# Fitting a nanobody to the helices of a tetratricopeptide repeat protein

How do you cover a greasy surface that is interspersed with positive charges? The site on this target, a tetratricopeptide repeat protein from Hyphomicrobiales (possibly just one domain of it), mixes aliphatic and aromatic side chains with arginines and lysines. A binder has to bury the former while leaving the latter access to water or polar partners.

Target sequence: MMMDIVADVLLMLSSFALRTQFLEKATFYSRVGVALYPEDVRLREIYAYALLVDGKIAEAKDALESITSNSRNVAFLRMKILLQLSPPSGERQNAIKIYLRKEYV

Starting nanobody (VHH): QVQLQESGGGLVQAGGSLRLSCAASGSLADFDFTDWDRQAPGKQRELVATILDDDETVYADSVKGRFTISRDNAKNTVYLQMNSLKPEDTAVYYCNANKDKLFPPDYDYWGQGTQVTVSS

This is the structural model for those sequences.
């Protein structure tokens, strides 16, 4: 959509910053994206991911809780948070299974 | 670019064992997951087992206790030891390696599959 160009640019900048390990920029671009486009699930997902990669696990969990969709990205984020916070457990095993069974979109 | 090649399939009687191999052209240690999936005729592809980069393993309930996934990083090979085989284990078995990054997402790498047939 033409009306989503700024959101698309913020998503691309966040992704590029993550790939190049500029974590402060990744969280900044994605946080601005969420503030400007609160209904854009993609920006919420990359913001949660940027926080997770930056080691801000509690903030990443909070950002993830606001996302109502059950996308593969959300399943990935839930799994990675559990891998960071939990020893091997039934809950952790189930999160891995859920992620691995999600279809690509 | 990694290429995966499955081997070790064949015909076996119920109660028997097979060991599948998945050889990679590159380092498997760089992937978040290496999986064995299977697809029986007329069925959807299903996860059988996975091994994570920290060697944690996950199994489908239907194979837990009978199948064991393992990795040999020196040989860039992942194995599936299948014991106590049943006719319902008959399928094409596929190896998959996955290095997921959310943005942009990486694609899975798949092998061509190896046929396992378990007779009564």
């Amino acid at each position: 959509m033409m009306m989503d160009i700024v959101a698309d640019v913020l998503l691309m900048l966040s992704s590029f910053a993550l790939r190049t390990q500029f974590l402060e920029k990744a969280t900044f671009y994605s946080r601005v994206g969420v503030a400007l486009y609160p209904e854009d699930v993609r920006l919420r997902e990359i913001y949660a991911y940027a926080l997770l990669v930056d080691g801000k696990i509690a903030e990443a969990k909070d950002a993830l809780e606001s996302i109502t969709s059950n996308s593969r990205n959300v399943a990935f984020l839930r799994m990675k948070i559990l891998l960071q916070l939990s020893p091997p457990s039934g809950e952790r095993q189930n999160a891995i299974k859920i992620y691995l069974r999600k279809e690509y979109v | 670019q990694v290429q995966l090649q499955e081997s070790g399939g064949g015909l076996v009687q119920a109660g028997g064992s097979l060991r599948l191999s998945c050889a990679a052209s590159g380092s498997l240690a760089d992937f978040d997951f290496t999986d064995w999936d299977r697809q029986a005729p007329g069925k959807q592809r299903e996860l059988v087992a996975t091994i994570l980069d920290d060697d944690e393993t996950v199994y489908a309930d239907s194979v837990k206790g009978r199948f064991t996934i393992s990795r040999d990083n020196a040989k860039n090979t992942v194995y599936l030891q299948m014991n106590s085989l049943k006719p319902e284990d008959t399928a094409v078995y596929y190896c998959n390696a996955n290095k997921d990054k959310l943005f942009p997402p990486d694609y899975d790498y798949w092998g061509q599959g190896t046929q396992v047939t378990v007779s009564s």

All structures and binding verdicts here were computed, and none was checked by experiment. Numbering runs sequentially along each chain, not by an antibody scheme. A script chose the replacements, always in the nanobody, and each candidate was compared with the template, meaning the best design up to that point.

## 1. V58L

V58L, in CDR2, was predicted to be deleterious. Val58 had rested against target Ile96 and Lys97, whereas the leucine version could not be placed reliably. Leucine is also hydrophobic but reaches farther and branches differently, so shape may have been the problem. The starting design remained the template.

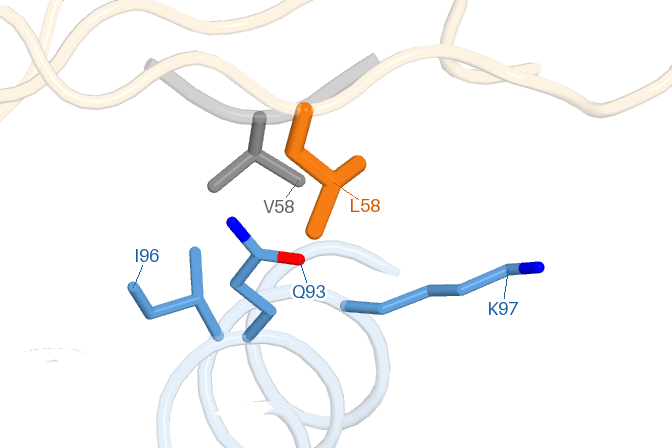
V58L beside target Gln93, Ile96 and Lys97, with the old side chain gray, the new one orange and target residues blue. Throughout, dashed lines are the polar contacts of just the one model drawn; only those that persist from model to model count as bonds in the text.

## 2. F33I and F103M

Combining F33I in CDR1 with F103M in CDR3 gave a poorer predicted binder. Phe33 had covered target Met79, Tyr99 and Leu100. Phe103 had lain against target Glu45, Ile46 and Tyr49, with its backbone hydrogen-bonded to Ser15. No dependable complex emerged. Losing broad aromatic faces is a plausible cause, but the two replacements could not be judged separately, and neither was kept.

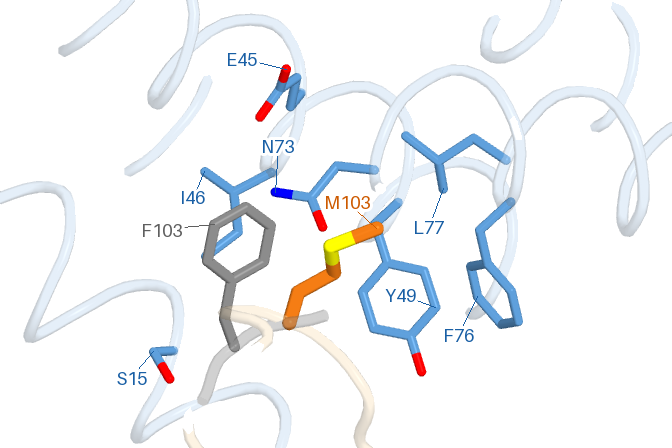
F103M with target Ser15, Glu45, Ile46, Tyr49, Asn73, Phe76 and Leu77.

## 3. D54T

The calculation favored D54T, in CDR2. Asp54 had formed a salt bridge with target Arg92, while threonine made no consistent target contact. The contacts alone did not explain the gain. The binder's Glu56 had also been paired with Arg92, so perhaps a second carboxylate in this acidic loop added more repulsion than attraction. Thr54 entered the template.

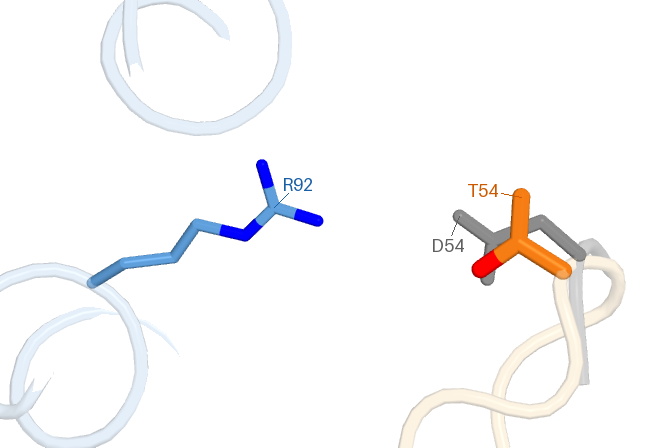
D54T with target Arg92.

## 4. V58L on the Thr54 template

On this background, V58L was disfavored by the calculation. Leucine touched the same target residues as valine (Gln93, Ile96 and Lys97), but the backbone hydrogen bond from the binder's Tyr59 to target Lys97 disappeared. The longer side chain may have nudged the strand away from the helix. Valine, now preferred on both backgrounds, stayed.

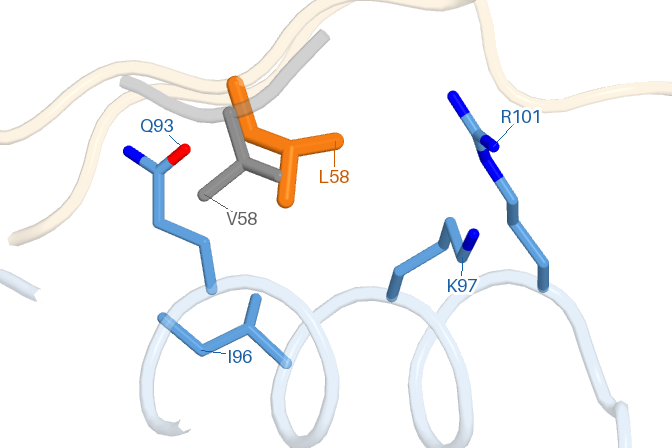
V58L among target Gln93, Ile96, Lys97 and Arg101.

## 5. P104L

The predicted effect of P104L, in CDR3, was positive. Pro104 had leaned on target Arg19, and leucine found no lasting partner. However, the backbones of binder Lys101 and Leu102 gained hydrogen bonds to target Arg72, and Phe103 traded target Tyr49 for Leu11. Proline restricts the backbone, so removing it probably let the loop settle differently. Leu104 was carried forward.

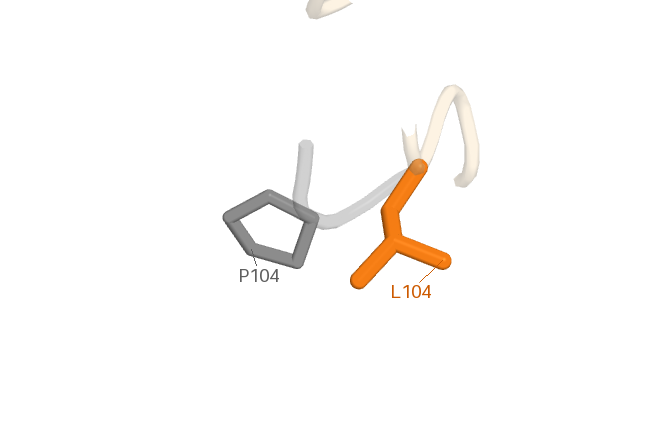
P104L, with the old binder laid onto the new pose and no target residue near enough to draw.

## 6. D100M

D100M, in CDR3, made binding less likely, by the model. Asp100 had hydrogen-bonded to target Tyr99. Methionine lay against target Phe76, Met79 and Tyr99 but lost that bond.

Elsewhere, binder Phe33 left target Met79 and framework Leu47 left target Leu100, although the CDR3 backbone gained bonds to target Arg72 and Asn73. The extra hydrophobic contact seems to have come at the expense of a polar partner and existing packing. Asp100 was retained.

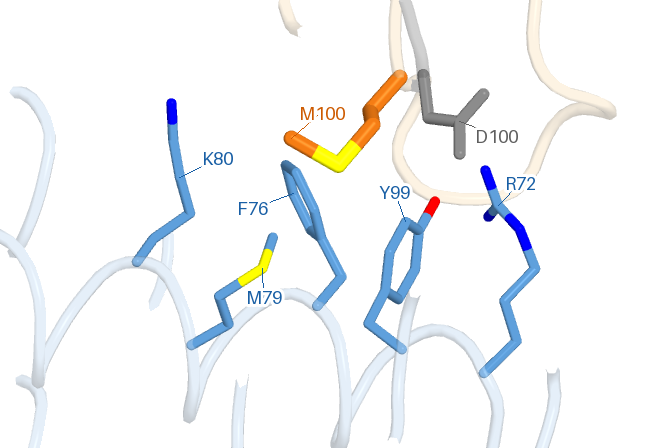
D100M with target Arg72, Phe76, Met79, Lys80 and Tyr99.

## 7. F33L and P105E

F33L together with P105E, in CDR3, was predicted to be strongly deleterious. Phe33 had sat on target Met79 and Leu100, while Pro105 only grazed target Arg72. A glutamate near arginine might look attractive, but the model found no convincing arrangement. Either the missing ring or the altered loop could have been responsible, and both replacements were dropped.

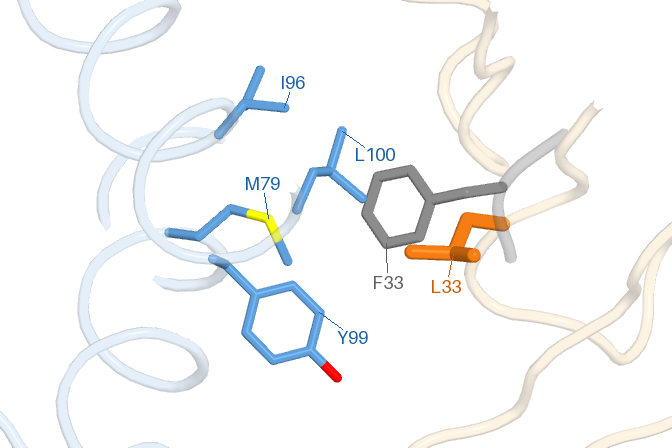
F33L with target Met79, Ile96, Tyr99 and Leu100.

## 8. Y59L

Y59L, in CDR2, was predicted to be neutral. Position 59 bonded to target Lys97 through its backbone, which leucine did equally well, so the ring appeared dispensable. In CDR3, Leu102 lost its backbone bond to target Arg72 and Phe103 gained one to Asn73. With no net advantage, the template kept Tyr59.

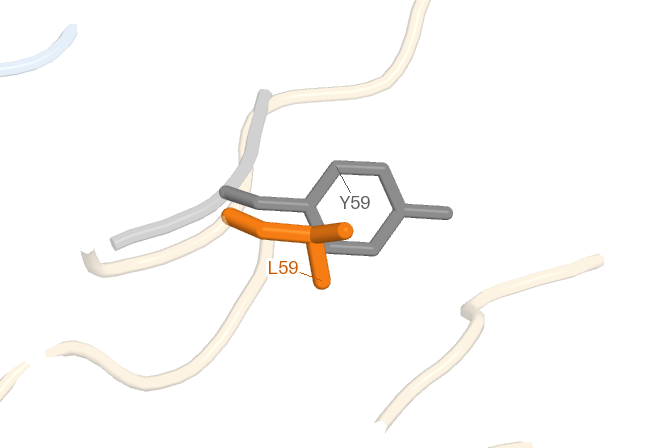
Y59L, with no target residue close enough to be shown.

## 9. F103N

F103N produced a far poorer predicted binder. Phe103 had nestled against target Leu11, Ile46 and Asn73, and without it the binding mode became uncertain. Small, polar asparagine is presumably a bad cover for leucine and isoleucine. This single replacement gave direct support for keeping a large hydrophobe here, and Phe103 stayed.

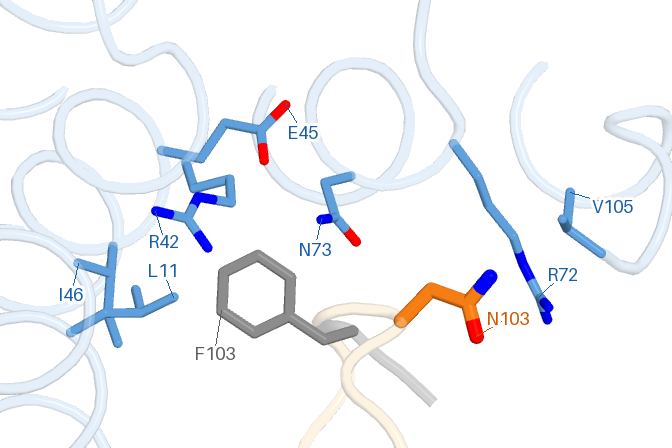
F103N with target Leu11, Arg42, Glu45, Ile46, Arg72, Asn73 and Val105.

## 10. T50Q and V58D

The CDR2 pair T50Q and V58D was heavily disfavored by the calculation and was discarded. Thr50 had touched target Leu100, and Val58 target Gln93, Ile96 and Lys97. The candidate had no trustworthy pose. Aspartate could in principle pair with the lysine, but burying charge beside isoleucine is costly, and glutamine may have been too long. Their separate effects remained unknown.

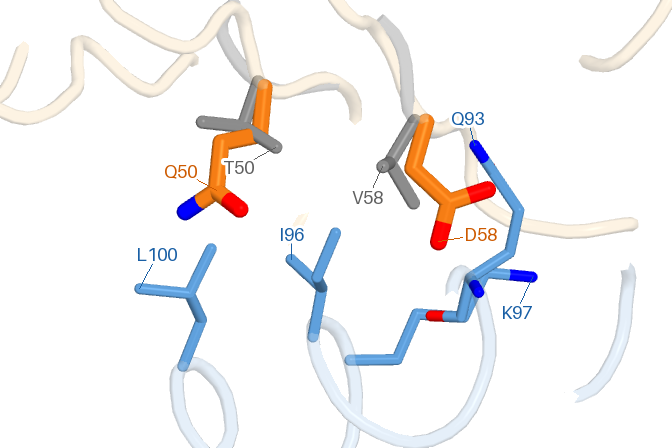
V58D and T50Q, laid onto the earlier pose, with target Gln93, Ile96, Lys97 and Leu100.

## 11. L52Y and E56V

With L52Y and E56V, both in CDR2, binding was much less likely, by the model. Leu52 had contacted target Leu83 and Ile96. Glu56 had touched target Pro88, formed a salt bridge with Arg92 and hydrogen-bonded to Gln93. The new complex could not be modelled with confidence. Tyrosine may have crowded the helices, and valine cannot make those polar interactions. Neither was adopted.

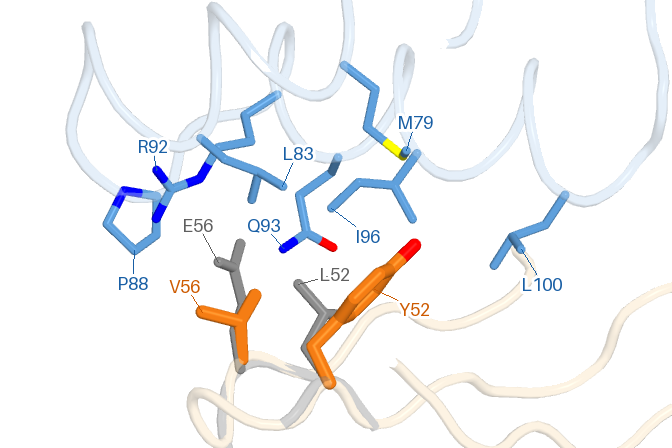
L52Y and E56V, laid onto the earlier pose, with target Met79, Leu83, Pro88, Arg92, Gln93, Ile96 and Leu100.

## 12. D100G and L102K

The predicted effect of D100G plus L102K, both in CDR3, was strongly negative. Asp100 had bonded to target Tyr99, and Leu102 had been tucked among target Ile46, Tyr49, Asn73, Phe76 and Leu77. No reliable pose remained. Glycine removed a hydrogen-bonding side chain, while lysine brought positive charge to a largely hydrophobic pocket near target Arg72. Either could have been costly, and the template was unchanged.

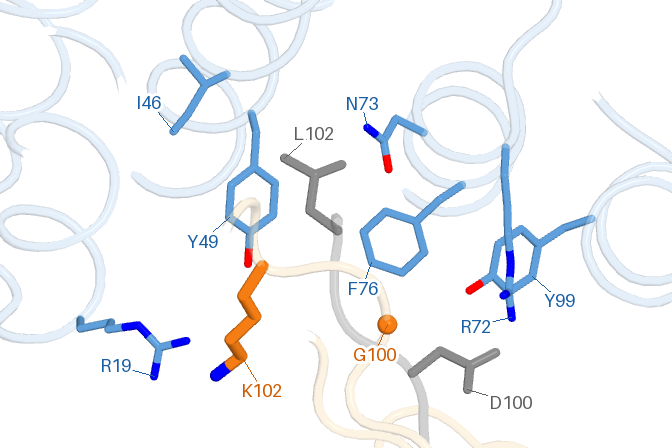
L102K and D100G with target Arg19, Ile46, Tyr49, Arg72, Asn73, Phe76 and Tyr99.

## 13. L102H

L102H was predicted to be deleterious. Histidine lost the leucine's pocket contacts and only brushed target Arg19 and Tyr49. The backbone bonds from binder positions 101 and 102 to target Arg72 also vanished. A flat, polar ring seemed a poor substitute for an aliphatic anchor, so Leu102 was kept.

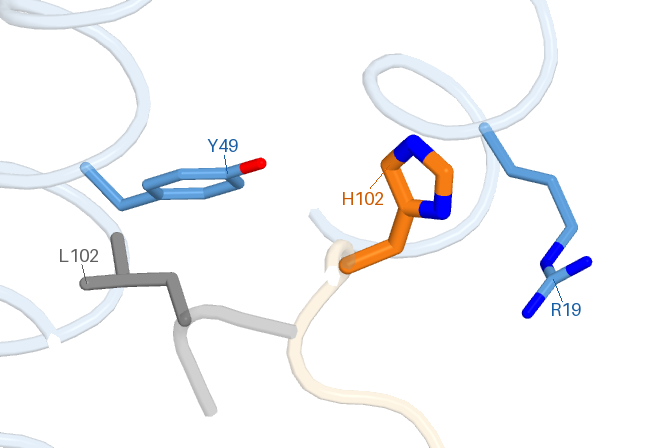
L102H with target Arg19 and Tyr49, the old binder laid onto the new pose.

## 14. T50I

T50I gave a much poorer predicted binder. Isoleucine met target Leu100 just as threonine had. Binder Phe33 gained contact with target Tyr99, and Leu102 lost its backbone bond to Arg72, a loss that candidate 8 had tolerated. These changes did not account for so large a drop. Thr50, perhaps valuable for its size or hydroxyl, remained.

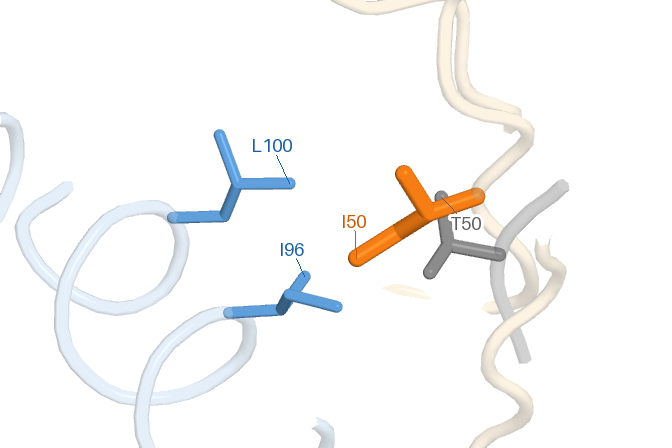
T50I beside target Ile96 and Leu100.

## 15. N98L and D100H

N98L with D100H, both in CDR3, was predicted to be beneficial. Position 98 stayed marginal, skimming target Tyr99 instead of Leu100. His100 preserved the hydrogen bond to target Tyr99, added bonds to Arg72 and Asn73, and lay against all of these and Phe76.

Binder Asp32 also reached target Phe76, Phe33 regained Tyr99, and Asp53 formed a salt bridge with Lys80, while the backbone bonds of binder Tyr59 and Leu102 to target Lys97 and Arg72 lapsed. Histidine can both pack and hydrogen-bond, which may suit this mixed surface better than aspartate or methionine. It was never tried without N98L, however, so the credit belonged to the pair. Both joined the template.

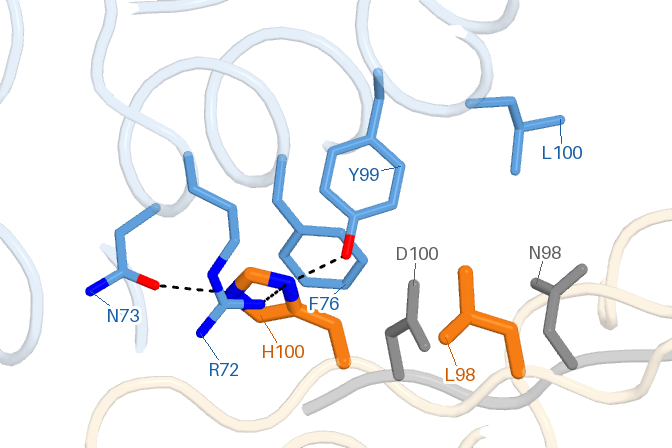
D100H and N98L with target Arg72, Asn73, Phe76, Tyr99 and Leu100.

## 16. E56T

E56T left predicted binding about the same. Glutamate's salt bridge to target Arg92, hydrogen bond to Gln93 and contact with Ile96 gave way to a threonine contact with Leu83. Binder Thr57 lost its backbone bond to target Gln93, while Tyr59 recovered its bond to Lys97. The salt bridge thus looked replaceable, though the template retained Glu56.

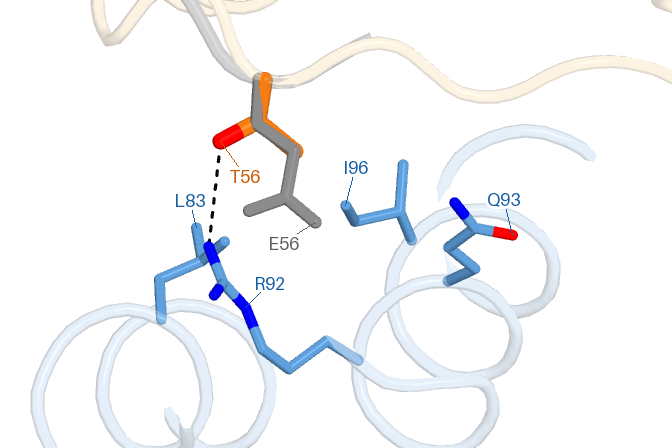
E56T with target Leu83, Arg92, Gln93 and Ile96.

## 17. D35E

The predicted effect of D35E, in CDR1, was neutral. Both acids made only glancing contact with target Leu100, so the extra methylene apparently offered nothing at the interface. Asp35 stayed.

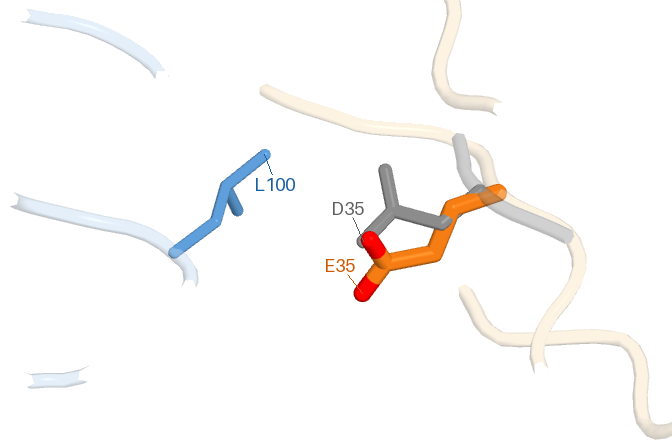
D35E near target Leu100.

## What the predictions favor for this target

The best design was candidate 15, carrying D54T, N98L, D100H and P104L. It was a far better predicted binder than the start, with a confidently modelled interface.

Final nanobody: QVQLQESGGGLVQAGGSLRLSCAASGSLADFDFTDWDRQAPGKQRELVATILDTDETVYADSVKGRFTISRDNAKNTVYLQMNSLKPEDTAVYYCNALKHKLFLPDYDYWGQGTQVTVSS

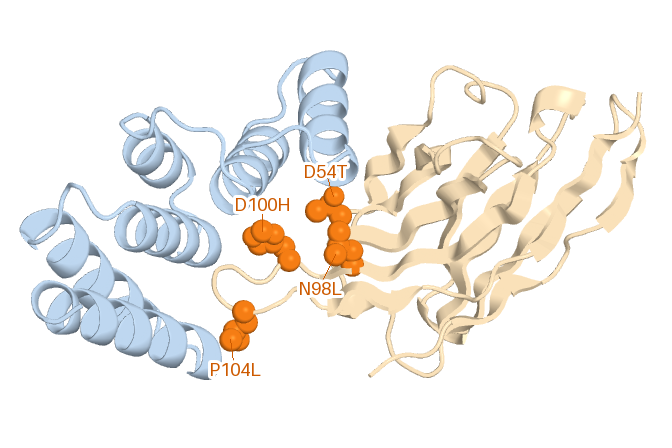
The final complex, with the target pale blue, the binder pale orange and side chains that differ from the start as orange spheres.

The predictions favored hydrophobic anchors in CDR3: Leu102 against target Ile46 and Tyr49, and Phe103 against target Leu11, Arg42 and Ile46. Beside them, they favored a residue that could both pack and hydrogen-bond among target Arg72, Asn73, Phe76 and Tyr99, a role His100 filled in company with Leu98. Position 104 did better without proline.

Around target Ile96 and Leu100, the calculation preferred compact binder residues, Thr50 and Val58. Phe33 covered target Met79, Tyr99 and Leu100, although its replacements were only tested in pairs.

Charge pairing was less decisive. Binder Asp53, Glu56 and Asp106 paired with target Lys80, Arg92 and Arg72, respectively, yet removing the acid was favorable at position 54 and neutral at 56. By the model, the things to avoid were polar residues at the hydrophobic anchors, a purely hydrophobic methionine at 100, and extra bulk at 50 or 58.